The target was the bacterial twitching motility protein PilT.

Target sequence: MSGSAPFLLDTHVVVWAVHEPDRLSTHARALITDVRHELLVSAASAWELATKSRVGKLPGGELLVATFEQQVAALGATLVDITPQDAILAGGFAWSHRDPFDRMLAAQALTRSGVLVTADPALTALAAVPTVW

Starting nanobody, numbered sequentially along its chain: QWQLVESGGGLVQAGGSLRLSCTASGRTISDSNMGWYRQTAGNEREWVAFILKSLFKIYADSVKGRFTISRDNAKNTVYLQMNSLKPEDTAVYYCARIYVDLANAEAYMYWGQGTPVTVSS

Co-folded model of the target and the binder:
Amino acid sequence: MSGSAPFLLDTHVVVWAVHEPDRLSTHARALITDVRHELLVSAASAWELATKSRVGKLPGGELLVATFEQQVAALGATLVDITPQDAILAGGFAWSHRDPFDRMLAAQALTRSGVLVTADPALTALAAVPTVW
Amino acid sequence: QWQLVESGGGLVQAGGSLRLSCTASGRTISDSNMGWYRQTAGNEREWVAFILKSLFKIYADSVKGRFTISRDNAKNTVYLQMNSLKPEDTAVYYCARIYVDLANAEAYMYWGQGTPVTVSS
């Protein structure tokens, strides 16, 4: 008997899955294309894309931001809000990593008992959060 | 108060099997994600497998197909069945409990003391 878990996609995975699927690992691509899986995309990823586009750190970012909801829909994923519980955990849990977007994704994976899909070494090194790549 | 105790480690020949157990004292594990980690000499502790409170199971690539994690919430116990063991599986194996307090938006990680596993060639 197997259980289930939602899979929360990190920001780069969302972009790669829609626009550059060859950059996904074989395992991550298989996971994302399997219709049995519940895929989640955080509002924090929209915030990250918009922020990085505004500050000039994401070439082509304006289009990614404008099409964000279309990208989520193309994946068959559910867009999830940031809750106060998510935000309090993200801001406070014991982890030295300072990137607020990574902290939010980790927190949301914890609050939803989910698995984070990521190749980011900072996230894969975080013992408390299950990750796949 | 919370204590995780691993058992079942030992010496085994390559190709053999071991079953590790992790029993919690105090509160039940049913509200928690549980994991197995291992640490080799001179290296950092690495993740091996998770079993979520939903019973969903996740494995590190290095152990997929050889290791099986399971839980028995009634016995407050998590298991790691390790088959087709290789010398590189030699490590101290640690059980961990990840408890998320949704009402207070807090997360806690608790570790056991470890059980050594040696796989001889």
């Amino acid at each position: 008997m197997s259980g289930s878990a939602p899979f929360l996609l990190d920001t780069h995975v969302v972009v790669w899955a829609v626009h550059e699927p060859d950059r996904l690992s074989t395992h991550a691509r298989a996971l994302i294309t399997d219709v049995r899986h519940e895929l989640l995309v955080s509002a924090a990823s929209a915030w990250e894309l918009a922020t990085k586009s505004r500050v000039g750190k994401l070439p082509g970012g304006e289009l990614l931001v404008a099409t964000f909801e279309q990208q989520v829909a193309a994946l068959g994923a559910t867009l999830v809000d940031i809750t106060p519980q998510d935000a309090i955990l993200a801001g406070g849990f014991a982890w030295s990593h300072r990137d607020p977007f990574d902290r939010m994704l980790a927190a949301q994976a914890l609050t939803r008992s989910g698995v984070l899909v990521t190749a980011d070494p900072a996230l894969t090194a975080l013992a408390a959060v299950p990750t796949v790549w | 108060q919370w204590q995780l105790v691993e058992s079942g480690g030992g010496l085994v020949q390559a190709g053999g099997s071991l079953r590790l157990s992790c029993t919690a004292s105090g509160r039940t594990i049913s509200d928690s994600n549980m994991g197995w980690y291992r640490q080799t000499a001179g290296n950092e502790r690495e993740w091996v497998a998770f079993i979520l409170k939903s019973l969903f199971k996740i494995y590190a690539d290095s152990v997929k197909g050889r290791f099986t994690i399971s839980r028995d919430n009634a016995k407050n116990t998590v298991y790691l069945q390790m088959n087709s063991l290789k010398p590189e599986d030699t490590a101290v194996y640690y059980c961990a409990r990840i408890y998320v307090d949704l009402a207070n938006a807090e997360a806690y990680m608790y570790w056991g003391q470890g059980t050594p596993v040696t796989v001889s060639s």

All structures and effects described here were computed, and none was confirmed by experiment.

When introduced into the starting nanobody, L55G impaired predicted binding to the target. Leu55, in CDR2, had only grazed target Gly3, and the mutant could not be placed reliably on PilT. Glycine removes the side chain and frees the backbone, so the cost may have come from a looser loop. The starting design remained the current lead.

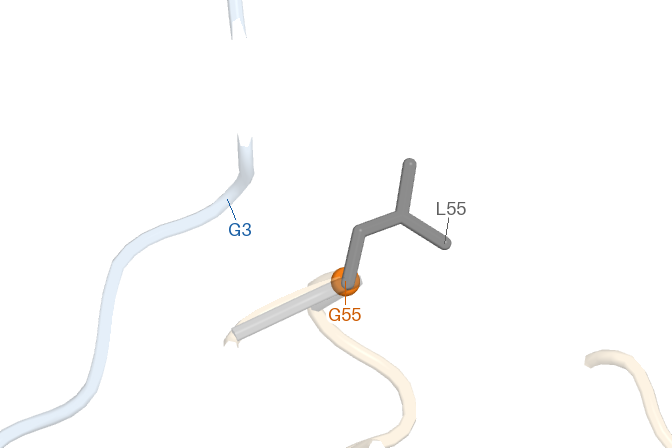
L55G beside target Gly3, with the old side chain gray, the new residue orange and the target's residues blue. The close-ups each come from a single predicted structure, whose polar contacts are dashed; only those that persist from model to model count as bonds in the text.

What F56I produced was weaker predicted binding. In CDR2, Phe56 had rested against target Gly3, Ser4, Ala5, Phe7 and Val115, spanning the N-terminal loop and neighbouring strand residues. No dependable arrangement emerged with isoleucine, which is hydrophobic too but probably could not cover as much surface as the flat ring. The substitution was dropped.

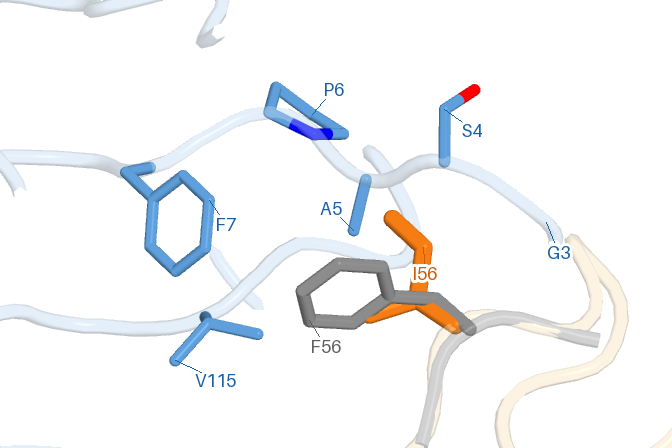
F56I overlaid on the earlier pose, with target Gly3 through Phe7 and Val115.

Computed affinity following M109I turned out lower. Met109, in CDR3, had lain against target Ala127 and Ala128, whereas the mutant's position was uncertain. Methionine is slender and flexible, while isoleucine branches at the beta carbon, right beside the backbone, and may have fitted these small loop residues less well. Methionine stayed.

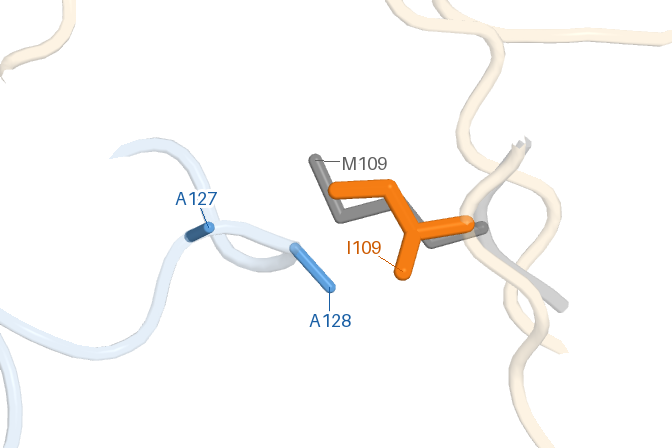
M109I overlaid on the earlier pose, near target Ala127 and Ala128.

Introducing F56L impaired modelled binding. The complex became too uncertain to show what replaced the ring's contacts with the target's N-terminal segment and Val115. Leucine branches farther out than isoleucine, yet both fell short, which suggested that this CDR2 position depended on aromatic size or shape as well as hydrophobicity.

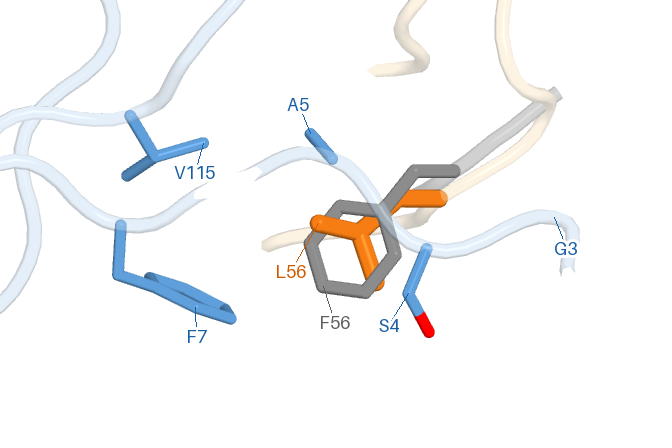
F56L among target Gly3, Ser4, Ala5, Phe7 and Val115.

What L102Y brought was weaker computed binding. Leu102 of CDR3 had made only glancing contact with target Gln85 and Thr111, both in helices, and the mutant had no well-defined placement. Tyrosine's larger, stiffer side chain may have been hard to accommodate, although such light contacts gave little evidence.

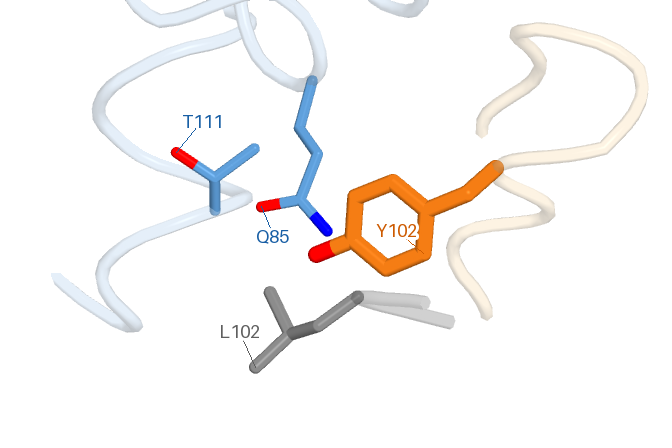
L102Y overlaid on the earlier pose, near target Gln85 and Thr111.

Predicted affinity after L102I also came out lower. Isoleucine matches leucine in size, so bulk alone could not account for both losses beside target Gln85 and Thr111. With no trustworthy structure for this mutant either, a preference for leucine's particular shape remained an inference. The current lead kept Leu102.

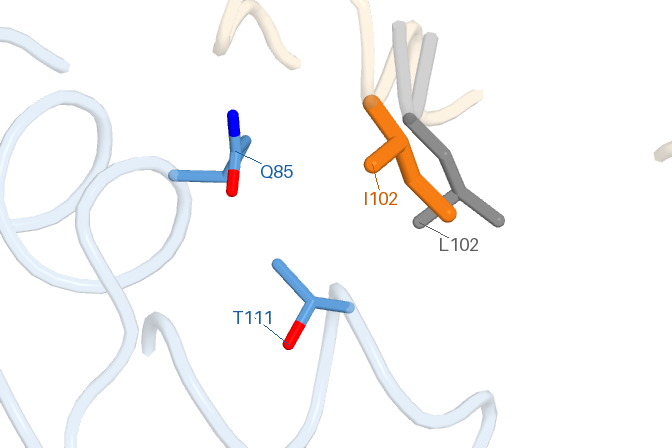
L102I with target Gln85 and Thr111.

Placed in CDR1, N33Y impaired predicted binding. The binder's Asn33 had just brushed target Ser113, and the tyrosine mutant found no convincing position. Exchanging a small amide for a large ring could have crowded the interface, since a residue with little contact does not necessarily have room to grow. Asparagine was retained.

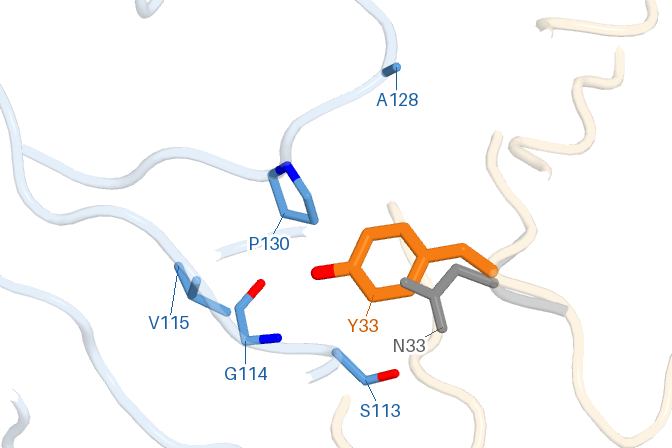
N33Y overlaid on the earlier pose, with target Ser113, Gly114, Val115, Ala128 and Pro130.

What A105I yielded was weaker modelled binding. Ala105 in CDR3 had sat against Ile88 on a target helix, while isoleucine's contacts could not be established. A methyl group plausibly allowed a close approach that a bulky, branched side chain obstructed. The starting sequence was still the current lead.

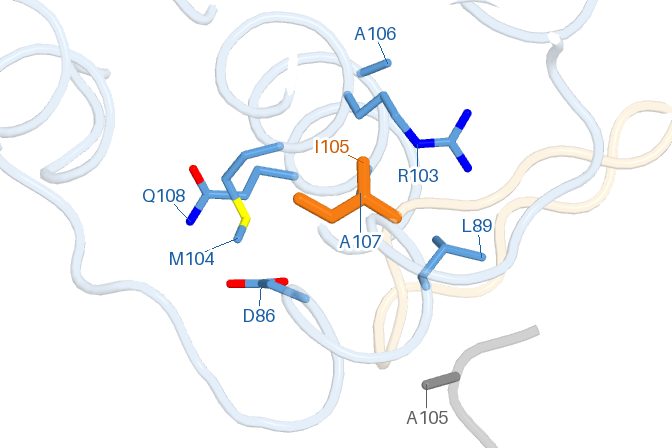
A105I overlaid on the earlier pose, with target residues including Asp86, Leu89, Arg103 and Met104.

Computed affinity following E106V turned out higher. Like the glutamate before it, Val106 in CDR3 only skimmed target Leu89. The new contacts appeared in CDR2, where Leu52 settled against target Pro130 and Lys53 formed a hydrogen bond to target Ser113. Removing a charge near a hydrophobic residue may have helped the whole nanobody seat itself, although the local contacts did not explain the gain. This mutant became the current lead.

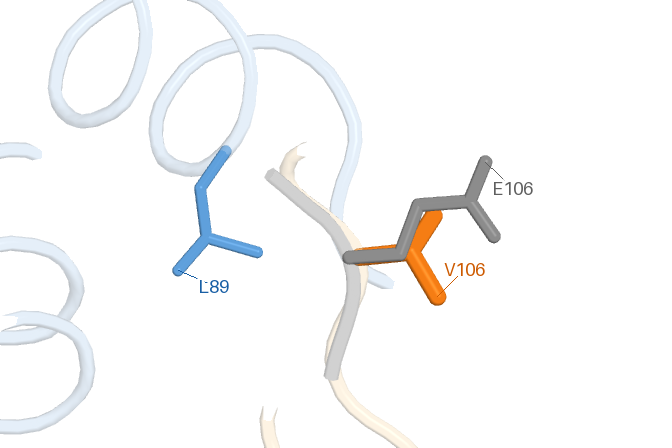
E106V beside target Leu89.

When introduced into this new lead, F56E severely impaired predicted binding. The binder's Phe56 had covered a largely nonpolar patch that included target Ala5, Phe7 and Val115, and no reliable complex was obtained without it. Glutamate probably added a second cost to the loss of the ring, because burying a carboxylate strips away its water. The substitution was discarded.

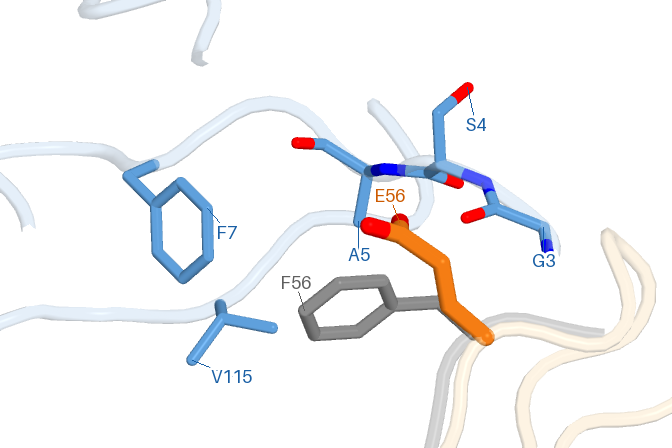
F56E overlaid on the earlier pose, with target Gly3, Ser4, Ala5, Phe7 and Val115.

What F50V produced was much weaker computed binding. Phe50 in CDR2 had pressed against target Val129 and Pro130, and the mutant's placement was unresolved. Aromatic rings often pair well with proline, and valine was probably a poor match for this stretch of target loop. The current lead kept its phenylalanine.

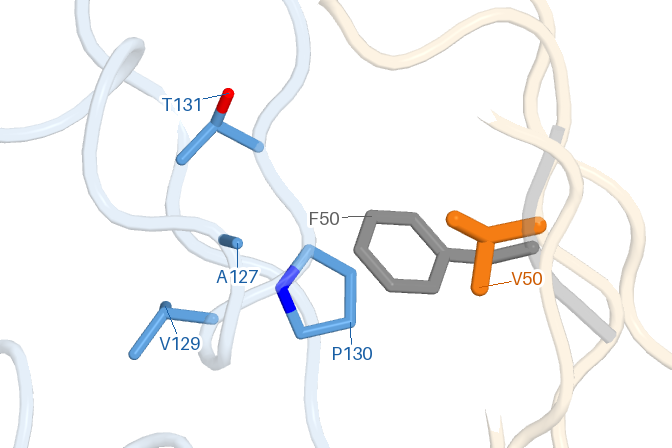
F50V near target Ala127, Val129, Pro130 and Thr131.

Modelled affinity after I58L came out higher. At this CDR2 position, isoleucine and leucine both contacted target Val115 and Pro130, so a change of partners did not explain the gain. Moving the branch one carbon outward may have given a more comfortable fit on the same hydrophobic surface. The current lead now carried E106V and I58L.

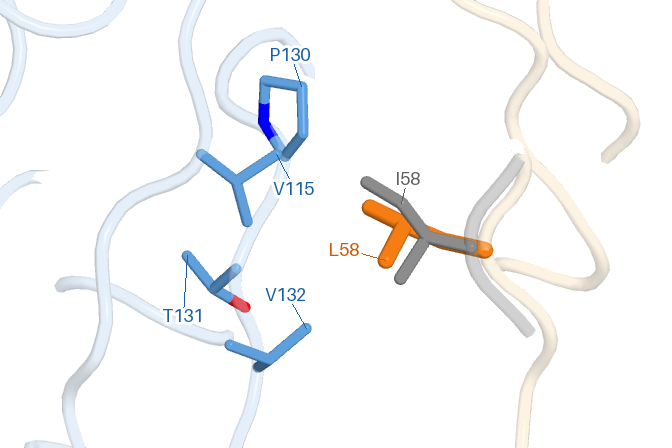
I58L with target Val115, Pro130, Thr131 and Val132.

Introduced into this updated binder, M109I greatly impaired predicted binding. Isoleucine kept methionine's contact with target Ala127 but lost the one with Ala128, and elsewhere in CDR3, Ala105 lost its contact with target Gln85. This supported the idea that a shorter, beta-branched side chain fitted poorly, and suggested that the disturbance spread along the loop. The substitution was again rejected.

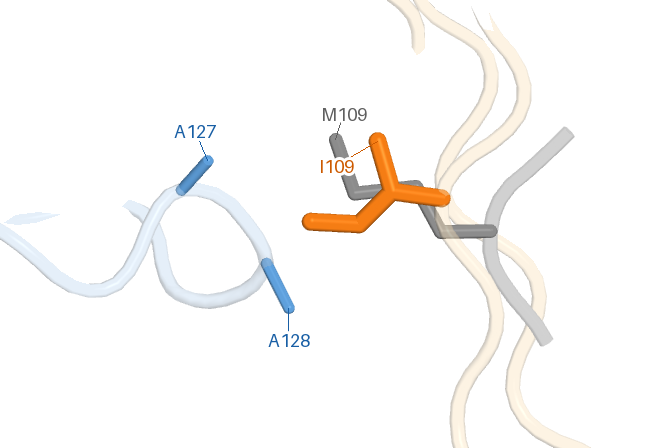
M109I beside target Ala127 and Ala128.

What L52Q gave was far weaker modelled binding. Leu52 in CDR2 had leaned on target Pro130, a contact that arrived with E106V, and the glutamine mutant could not be positioned with confidence. Proline's nonpolar ring offers an amide no hydrogen-bonding partner, which may explain the preference for leucine. The current lead was unchanged.

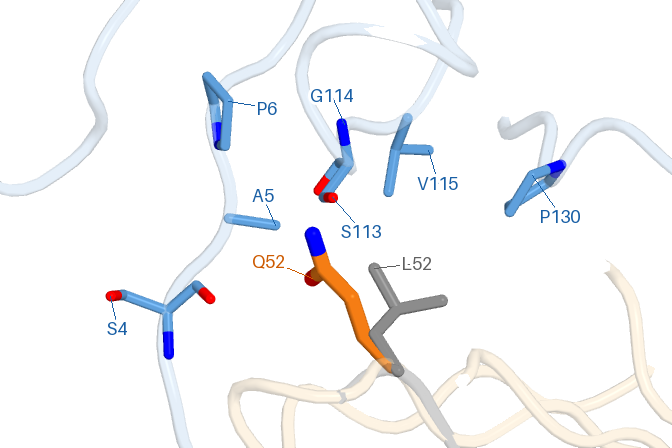
L52Q overlaid on the earlier pose, with target residues including Ser4, Ser113, Val115 and Pro130.

Predicted affinity following M109V turned out much lower. The contacts of the binder's Met109 with target Ala127 and Ala128 gave way to an ill-defined complex. Valine shares isoleucine's beta branch and is shorter still, so the results at this position all pointed toward a need for methionine's reach and flexibility. Methionine was kept.

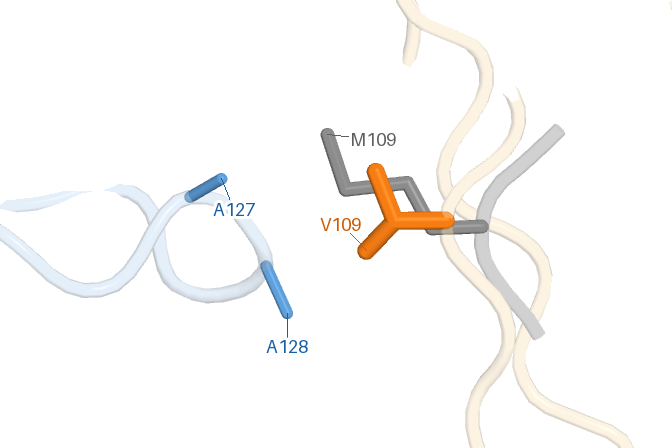
M109V beside target Ala127 and Ala128.

When introduced into the current lead, A107L improved computed binding. Ala107 in CDR3 had scarcely reached target Leu89 and Leu110, whereas leucine nestled against target Phe93, Leu110 and Ala128. The binder's Ala105 also gained contact with target Leu89. The longer side chain apparently filled hydrophobic space that alanine had left open, in contrast to the enlargement at nearby position 105. A107L was carried forward with E106V and I58L.

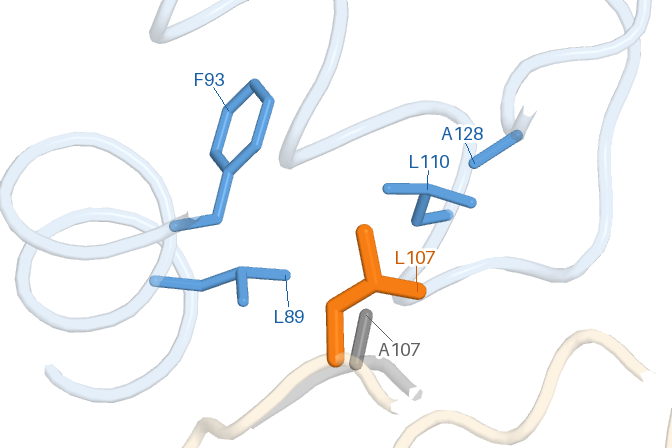
A107L among target Leu89, Phe93, Leu110 and Ala128.

What F50P produced was weaker predicted binding. Proline at this CDR2 position preserved the contact with target Pro130 but lost phenylalanine's contact with target Val129. Together with the valine result, this suggested that a large side chain was needed to span both residues, although proline may also have strained the backbone. The substitution was set aside.

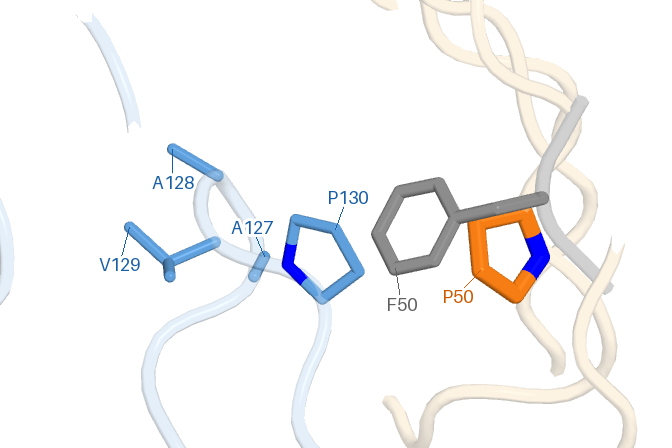
F50P near target Ala127, Ala128, Val129 and Pro130.

Modelled affinity after K53S came out far lower. Lys53 in CDR2 had made a hydrogen bond to target Ser113, and the mutant had no credible placement. Serine can form hydrogen bonds too, but may have been too short to preserve the arrangement that lysine supported. Lysine stayed.

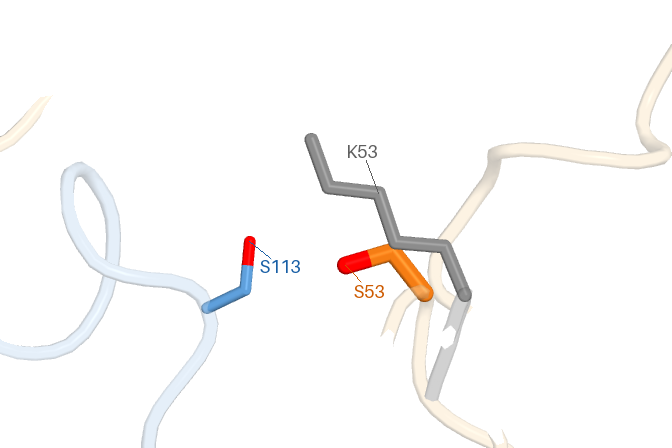
K53S overlaid on the earlier pose, beside target Ser113.

The best design overall combined I58L, E106V and A107L. Its interface was modelled with confidence, and its predicted binding was far stronger than that of the starting nanobody.

Final sequence: QWQLVESGGGLVQAGGSLRLSCTASGRTISDSNMGWYRQTAGNEREWVAFILKSLFKLYADSVKGRFTISRDNAKNTVYLQMNSLKPEDTAVYYCARIYVDLANAVLYMYWGQGTPVTVSS

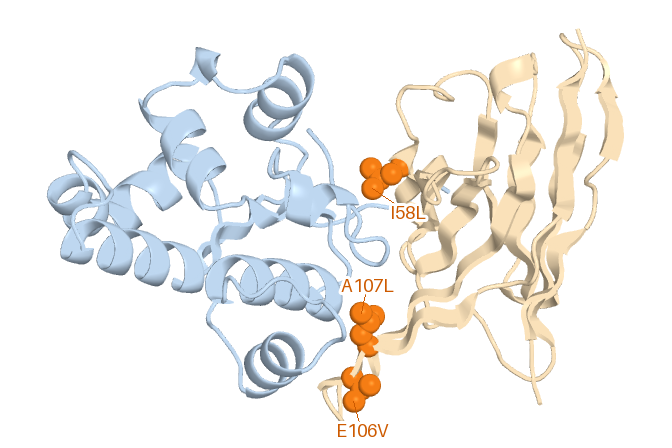
The whole final complex, with the target pale blue, the binder pale orange and the side chains that differ from the start as orange spheres.

Against PilT, the predictions favored a mostly hydrophobic interface carried by CDR2 and CDR3. In CDR2, that meant aromatic Phe56 across the target's N-terminal segment and Val115, aromatic Phe50 on target Val129 and Pro130, and leucines at 52 and 58 around target Pro130. Hydrogen bonds accompanied this packing, from the binder's Lys53 to target Ser113, and from its Ser54 and framework Tyr37 to the backbones of target Ser4 and Ala127, respectively, although those latter two binder positions were never varied.

In CDR3, the predictions favored small Ala105 against target Gln85, Ile88 and Leu89, valine over glutamate at 106, and the larger Leu107 against target Phe93, Leu110 and Ala128. They also preferred the binder's Leu102 beside target Thr111 and its flexible Met109 across target Ala127 and Ala128. The binder's Ile98 and Val100 added packing but went untested. The changes to avoid, according to the predictions, were replacing either phenylalanine with a smaller or charged residue, beta branching at 102, 105 or 109, tyrosine at 33 or 102, a polar residue at 52, and shortening the side chain at 53 or 55.